The target is a bacterial nuclear transport factor 2 family protein.

Target sequence: MAKPSAEDRFAIADLFARYMWAIDGGDVETLVSCFTPDGALESPAVGKYSGRDNIRAFATRFAEFRNRGTELRHVLSNMLIEVDGDTGFAKCYLVVFQVRGGASKLLGPGRYECKLRKEADGEWRFEHRLVVMDHDYELEGI

Starting minibinder: MSHEERKKDLREKARKAMRELFEASNDGDKEAAKKADEEFEKFLKLFAKEAGYSDENAFDVIVGAF

Modelled complex:
Amino acid sequence: MAKPSAEDRFAIADLFARYMWAIDGGDVETLVSCFTPDGALESPAVGKYSGRDNIRAFATRFAEFRNRGTELRHVLSNMLIEVDGDTGFAKCYLVVFQVRGGASKLLGPGRYECKLRKEADGEWRFEHRLVVMDHDYELEGI
Amino acid sequence: MSHEERKKDLREKARKAMRELFEASNDGDKEAAKKADEEFEKFLKLFAKEAGYSDENAFDVIVGAF
């Protein structure tokens, strides 16, 4: 894989940002649209969710918990992108904050490792999205 | 079993149930998925009680980021 074009780099960065806003905002259909039809979302702790229907089912459950007064902020950095034609790979660091009652708490760092596909409509999508957290979250007194 | 060991054990049982849920869903096995979902809800509530969390915070601790 090689260095991406500027156009591909920005499109891939936009894909990551769309996903992050969608998951934090409980926007299930935008989140699902970030994946190829057969794409997969994976966490080693809780499994691999293959296909848009399974991803939608997870995202819907995740969104329901967002509606109860606790918000998350998934913040990414250090994006490294490689592209070969319509195949891409990207990795980055992740930091998650919990926001509740006017306060925030750092939950922990982790990383994403993602396989990307530029589909026939010209859009980049996740074919495989792997998240790895460096440690379990710790929440006090809540 | 100590309090900390009980928390860890319940968290892992919830995670295992979640993995089983989505493995069953990927296979189209609706009965296994229903059973795994019931196990997940059971261990989510037990973990929340042991750890002193709301169900929402327990869910976030169990599943982590995506």

All structures and effects on binding here are computed rather than measured, reflecting how a structure prediction model judges the interface.

What happens when the starting binder takes F59G in helix 3 and F66L at its C-terminus?

Prediction: The pair is deleterious. Glycine gives up F59's packing against target R61, F62 and F65. Leucine keeps the backbone hydrogen bonds at position 66 but leaves target L41, S43, V46 and Y49. Losing either ring could be responsible, and the starting design remains the running best.

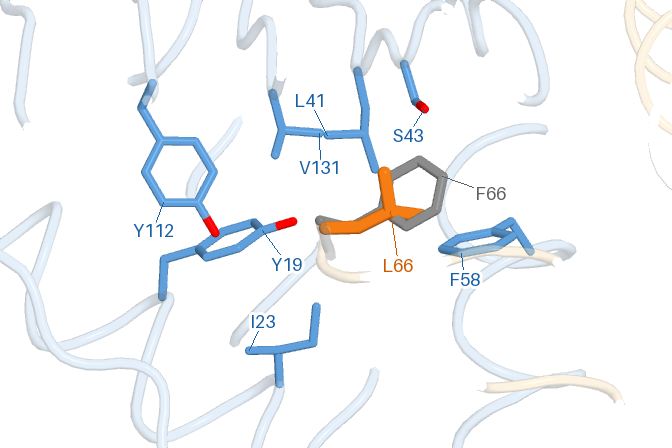
F66L beside target Y19, L41, F58 and V131, with the old side chain gray, the new one orange and target residues blue. Only one of the repeated predictions is pictured each time, with dashes for its possible hydrogen bonds; the description keeps to bonds found in a majority of the models.

How does the binder fare with S25N in helix 1 and F66H at the terminus?

Prediction: This variant is neutral and is not kept. N25 adds a hydrogen bond to target N54, while histidine preserves most of F66's packing and bonds to target Y49. Binder N26 loses its bonds to the target backbone, perhaps offsetting these additions.

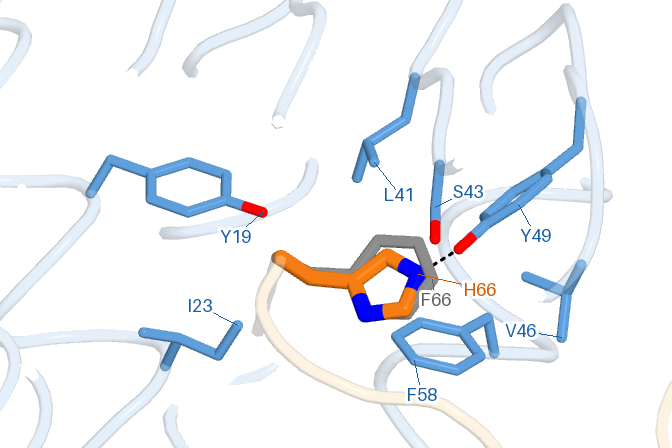
F66H among target L41, S43, Y49 and F58.

What does N26D, late in helix 1, do alone?

Prediction: It is tolerated, leaving the running best unchanged. Aspartate still hydrogen-bonds to target N54 but, lacking asparagine's donor group, loses the bonds to the backbone of target K48 and S50.

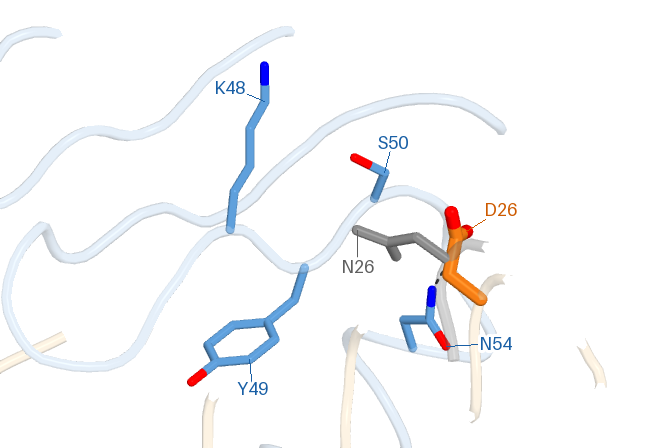
N26D near target K48, S50 and N54.

What follows from R11F in helix 1?

Prediction: The mutation is neutral and is set aside. Phenylalanine rests against target D136 as arginine does, but without the salt bridge, suggesting that this charge pair is dispensable.

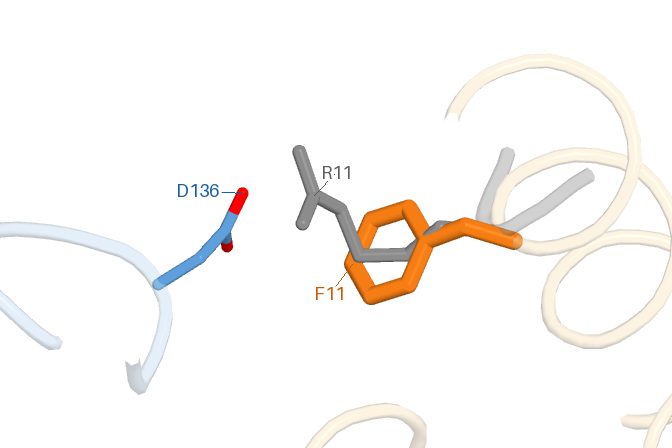
R11F next to target D136.

Suppose F22Y in helix 1 joins I62Y in helix 3. What is the effect?

Prediction: The pair is severely damaging. In the running best, F22 lies against target Y49, N54 and F58, while I62 only grazes target V46. The variant cannot be placed reliably on the target, so crowding by either tyrosine is only a guess.

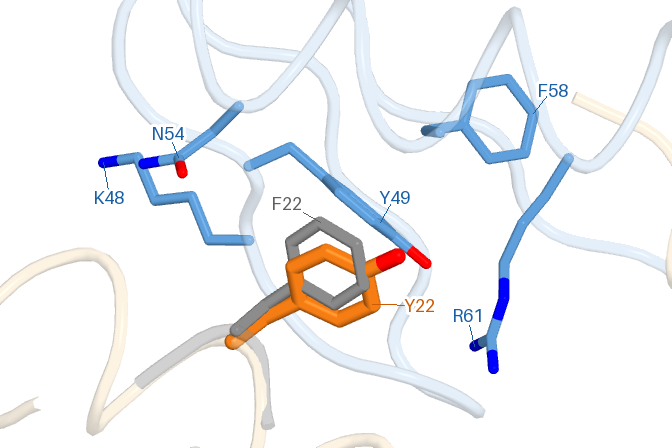
F22Y with target Y49, N54 and F58.

How does N26L in helix 1 compare with the running best?

Prediction: It is deleterious. Leucine touches target N54 but cannot make asparagine's hydrogen bonds to that residue or to the backbone of target K48 and S50. Since aspartate is tolerated, this position appears to prefer a polar side chain.

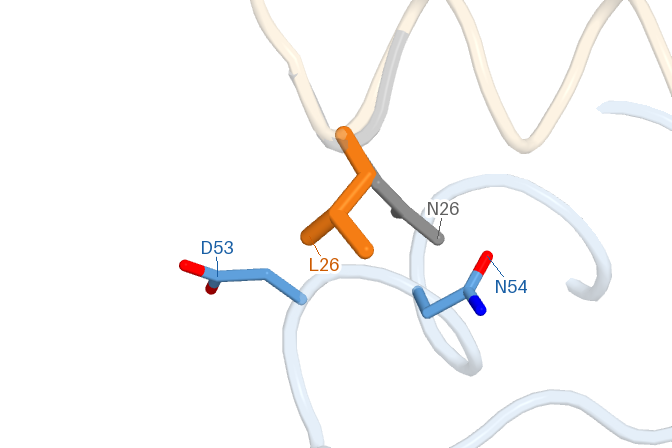
N26L near target D53 and N54, with the old binder laid onto the new pose.

What comes of pairing R19V in helix 1 with A65F in the binder's tail?

Prediction: The result is a loss. Valine keeps contact with target V46 but drops arginine's hydrogen bond to the backbone of target A45. The new phenylalanine reaches target L72, H74, V96, L107 and Y137, although alanine's backbone bond to Y137 disappears. Broader packing does not rescue the pair, and neither mutation can be blamed alone.

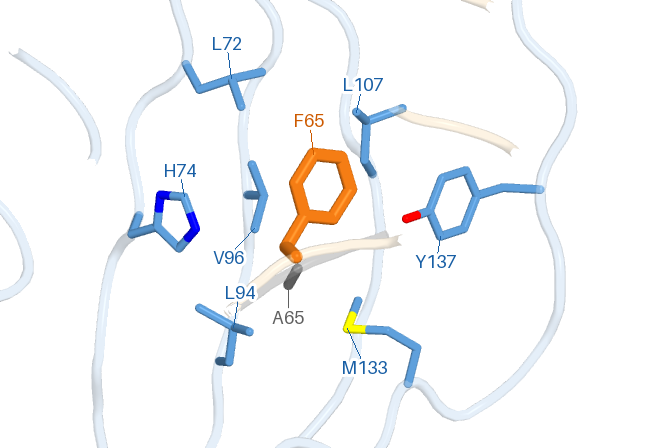
A65F among target L72, H74, V96, L107 and Y137.

What if F40Q in helix 2 accompanies V61F in helix 3?

Prediction: A large loss follows. Originally, V61 sits against target L139 and F40 only brushes target R61. No trustworthy arrangement emerges for the variant, so contacts cannot explain it. Glutamine might weaken the binder's core, or the added ring might not fit.

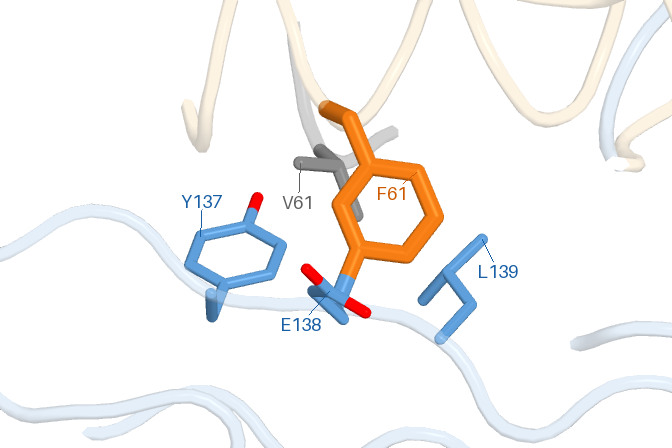
V61F beside target Y137, E138 and L139.

What is the effect of D60V in helix 3?

Prediction: It is beneficial, and this variant becomes the running best. Aspartate's salt bridge with target R66 gives way to valine packing against target F62, F65, Y137 and L139, plus a backbone hydrogen bond to Y137. This largely hydrophobic patch probably suits a nonpolar side chain better than a charge.

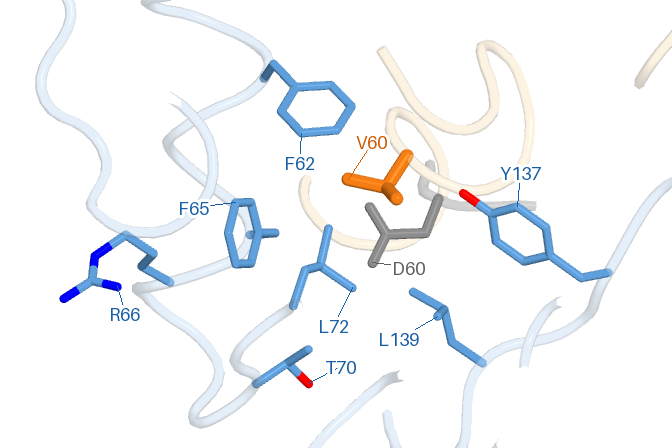
D60V with target F62, F65, R66, Y137 and L139.

With V60 in place, how do R19Y in helix 1 and F59Y in helix 3 fare?

Prediction: Together they are deleterious. Binder Y19 trades arginine's hold on target A45 for contacts centered on target V46 and G47, while Y59 meets target F65 instead of F58. Binder K7, R11 and Y53 also lose their polar links to target E138. The cost cannot be assigned to either mutation.

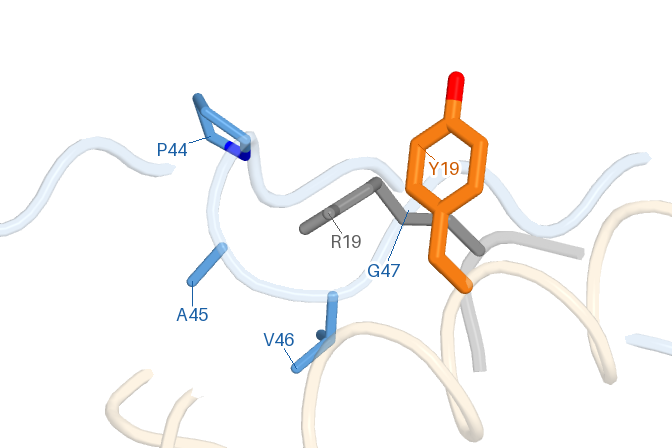
R19Y along target P44, A45, V46 and G47.

What about R15K in helix 1 with F59L in helix 3?

Prediction: The combination is damaging. Lysine reproduces arginine's packing and its salt bridge with target D136, whereas leucine keeps target R61 and F62 but no longer reaches F58. The missing ring may matter, though the links to target E138 vanish here too.

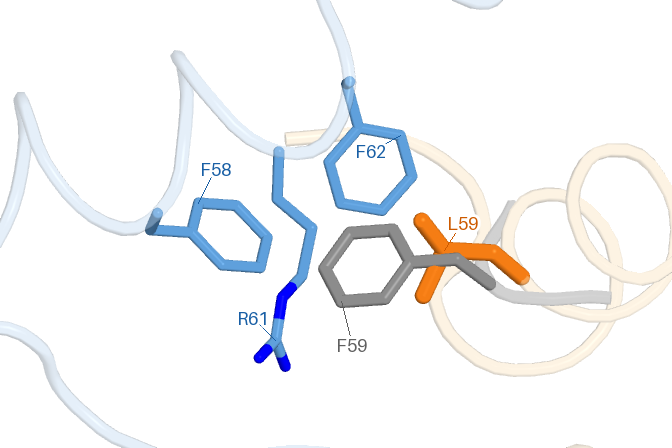
F59L facing target F58, R61 and F62.

How does the binder respond to M18S in helix 1?

Prediction: The change is tolerated but not carried forward. Serine loses methionine's contact with target F58, yet stays against target V46 and hydrogen-bonds to its backbone, plausibly an even exchange.

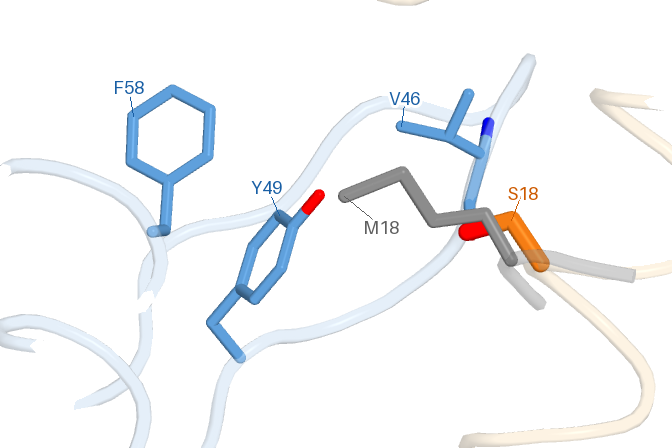
M18S near target V46, Y49 and F58.

What happens when helix 1 takes both R11N and F22N?

Prediction: The gain is large, and both mutations join D60V in the running best. N11 gives up arginine's salt bridges with target D136 and E138. N22 keeps contact with target Y49, exchanges target N54 for K48, and hydrogen-bonds to the backbone of target V46. An amide pairing with that strand is a plausible cause, but neither mutation is tested alone.

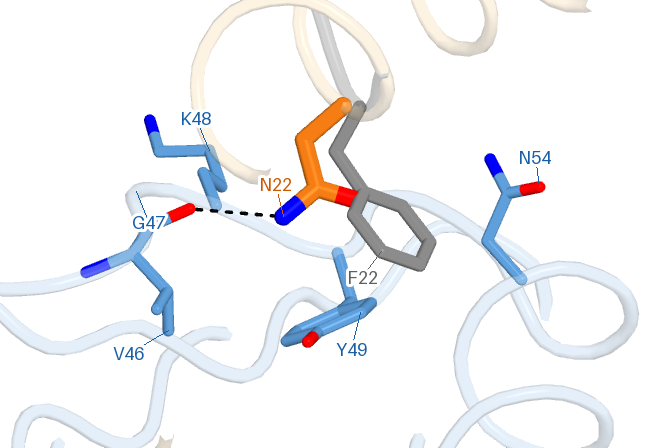
F22N with target V46, K48, Y49 and N54.

On this background, what do R15H in helix 1 and V60I in helix 3 do?

Prediction: They are neutral, and the running best stands. Histidine touches target A45 but loses target V46 and the salt bridge with D136. Isoleucine retains valine's packing against target F62, F65 and L139, consistent with a patch that accepts either branched hydrophobic residue.

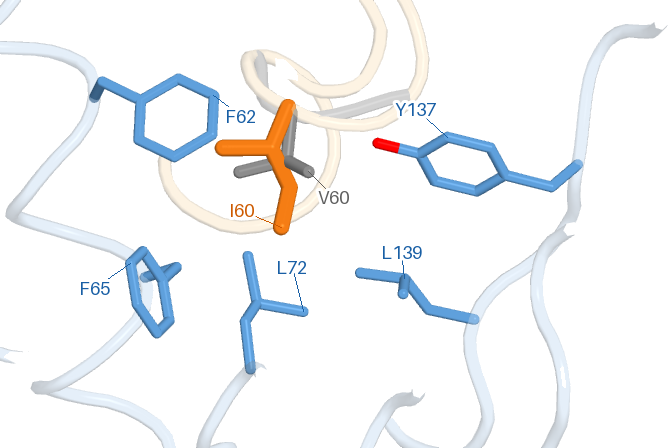
V60I among target F62, F65, Y137 and L139.

What does N22K in helix 1 bring?

Prediction: It is strongly deleterious, so N22 stays. Lysine still lies along target K48 and Y49, but bonds to the backbone of K48 instead of V46. Binder R15, M18 and N26 also lose contacts along this strand, suggesting that the long, charged side chain disturbs how the helix sits.

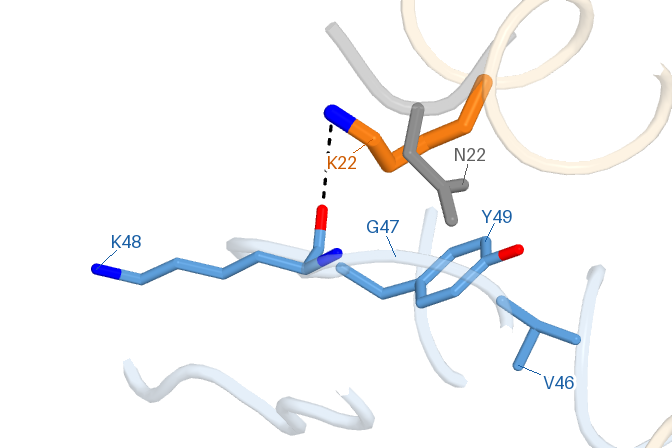
N22K along target V46, G47, K48 and Y49.

How does M18N in helix 1 fare?

Prediction: It is neutral and is not adopted. Asparagine stays against target V46 and replaces methionine's packing on target Y49 with a hydrogen bond, while binder N26 loses its bond to target N54. As with serine, a polar residue seems acceptable here.

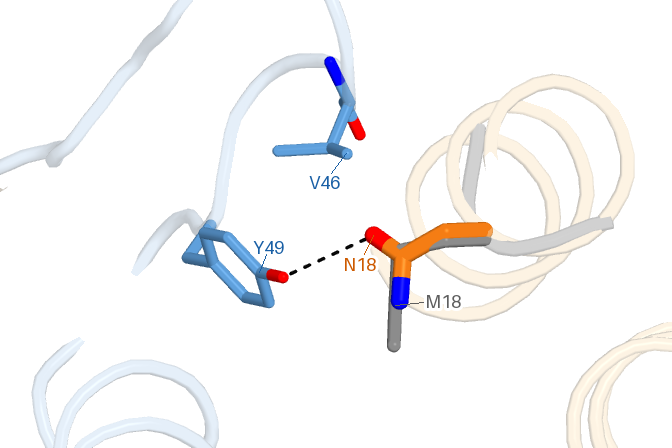
M18N beside target V46 and Y49.

The best design overall carries R11N, F22N and D60V, a large predicted gain over the start, with a confidently modelled interface.

Final sequence: MSHEERKKDLNEKARKAMRELNEASNDGDKEAAKKADEEFEKFLKLFAKEAGYSDENAFVVIVGAF

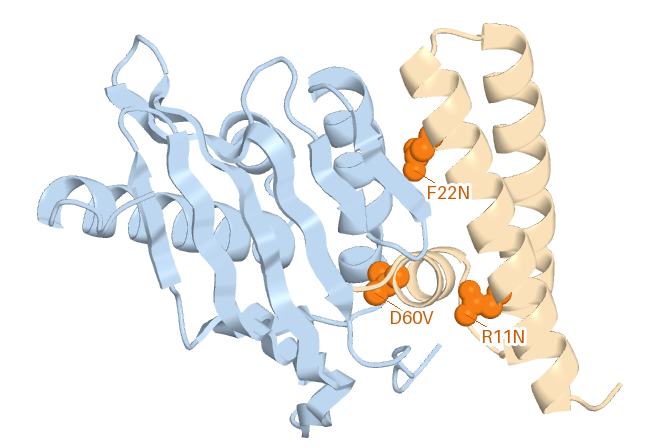
The final complex, with the target pale blue, the binder pale orange and side chains that differ from the start as orange spheres.

The predictions favor a binder that offers hydrogen bonds to the target's A45 to S50 stretch and nonpolar side chains to its hydrophobic surfaces. In helix 1, binder R19, N22 and N26 bond to the target backbone, with a compact amide favored at 22 and a polar residue at 26. Positions 11 and 18 appear more forgiving, and the salt bridges from 11 and 15 to target D136 seem dispensable.

In helix 3, the predictions favor valine or isoleucine at binder position 60, against target F62, F65 and L139. They also lean toward phenylalanine at 59, valine at 61, alanine at 65 and an aromatic ring at 66, although that evidence comes only from paired mutations.

They argue against aspartate at binder position 60, lysine at 22 and leucine at 26. New aromatic bulk at 61, 62 or 65, or tyrosine at 19, 22 or 59, also calls for caution, since each appears in a pair with a predicted loss.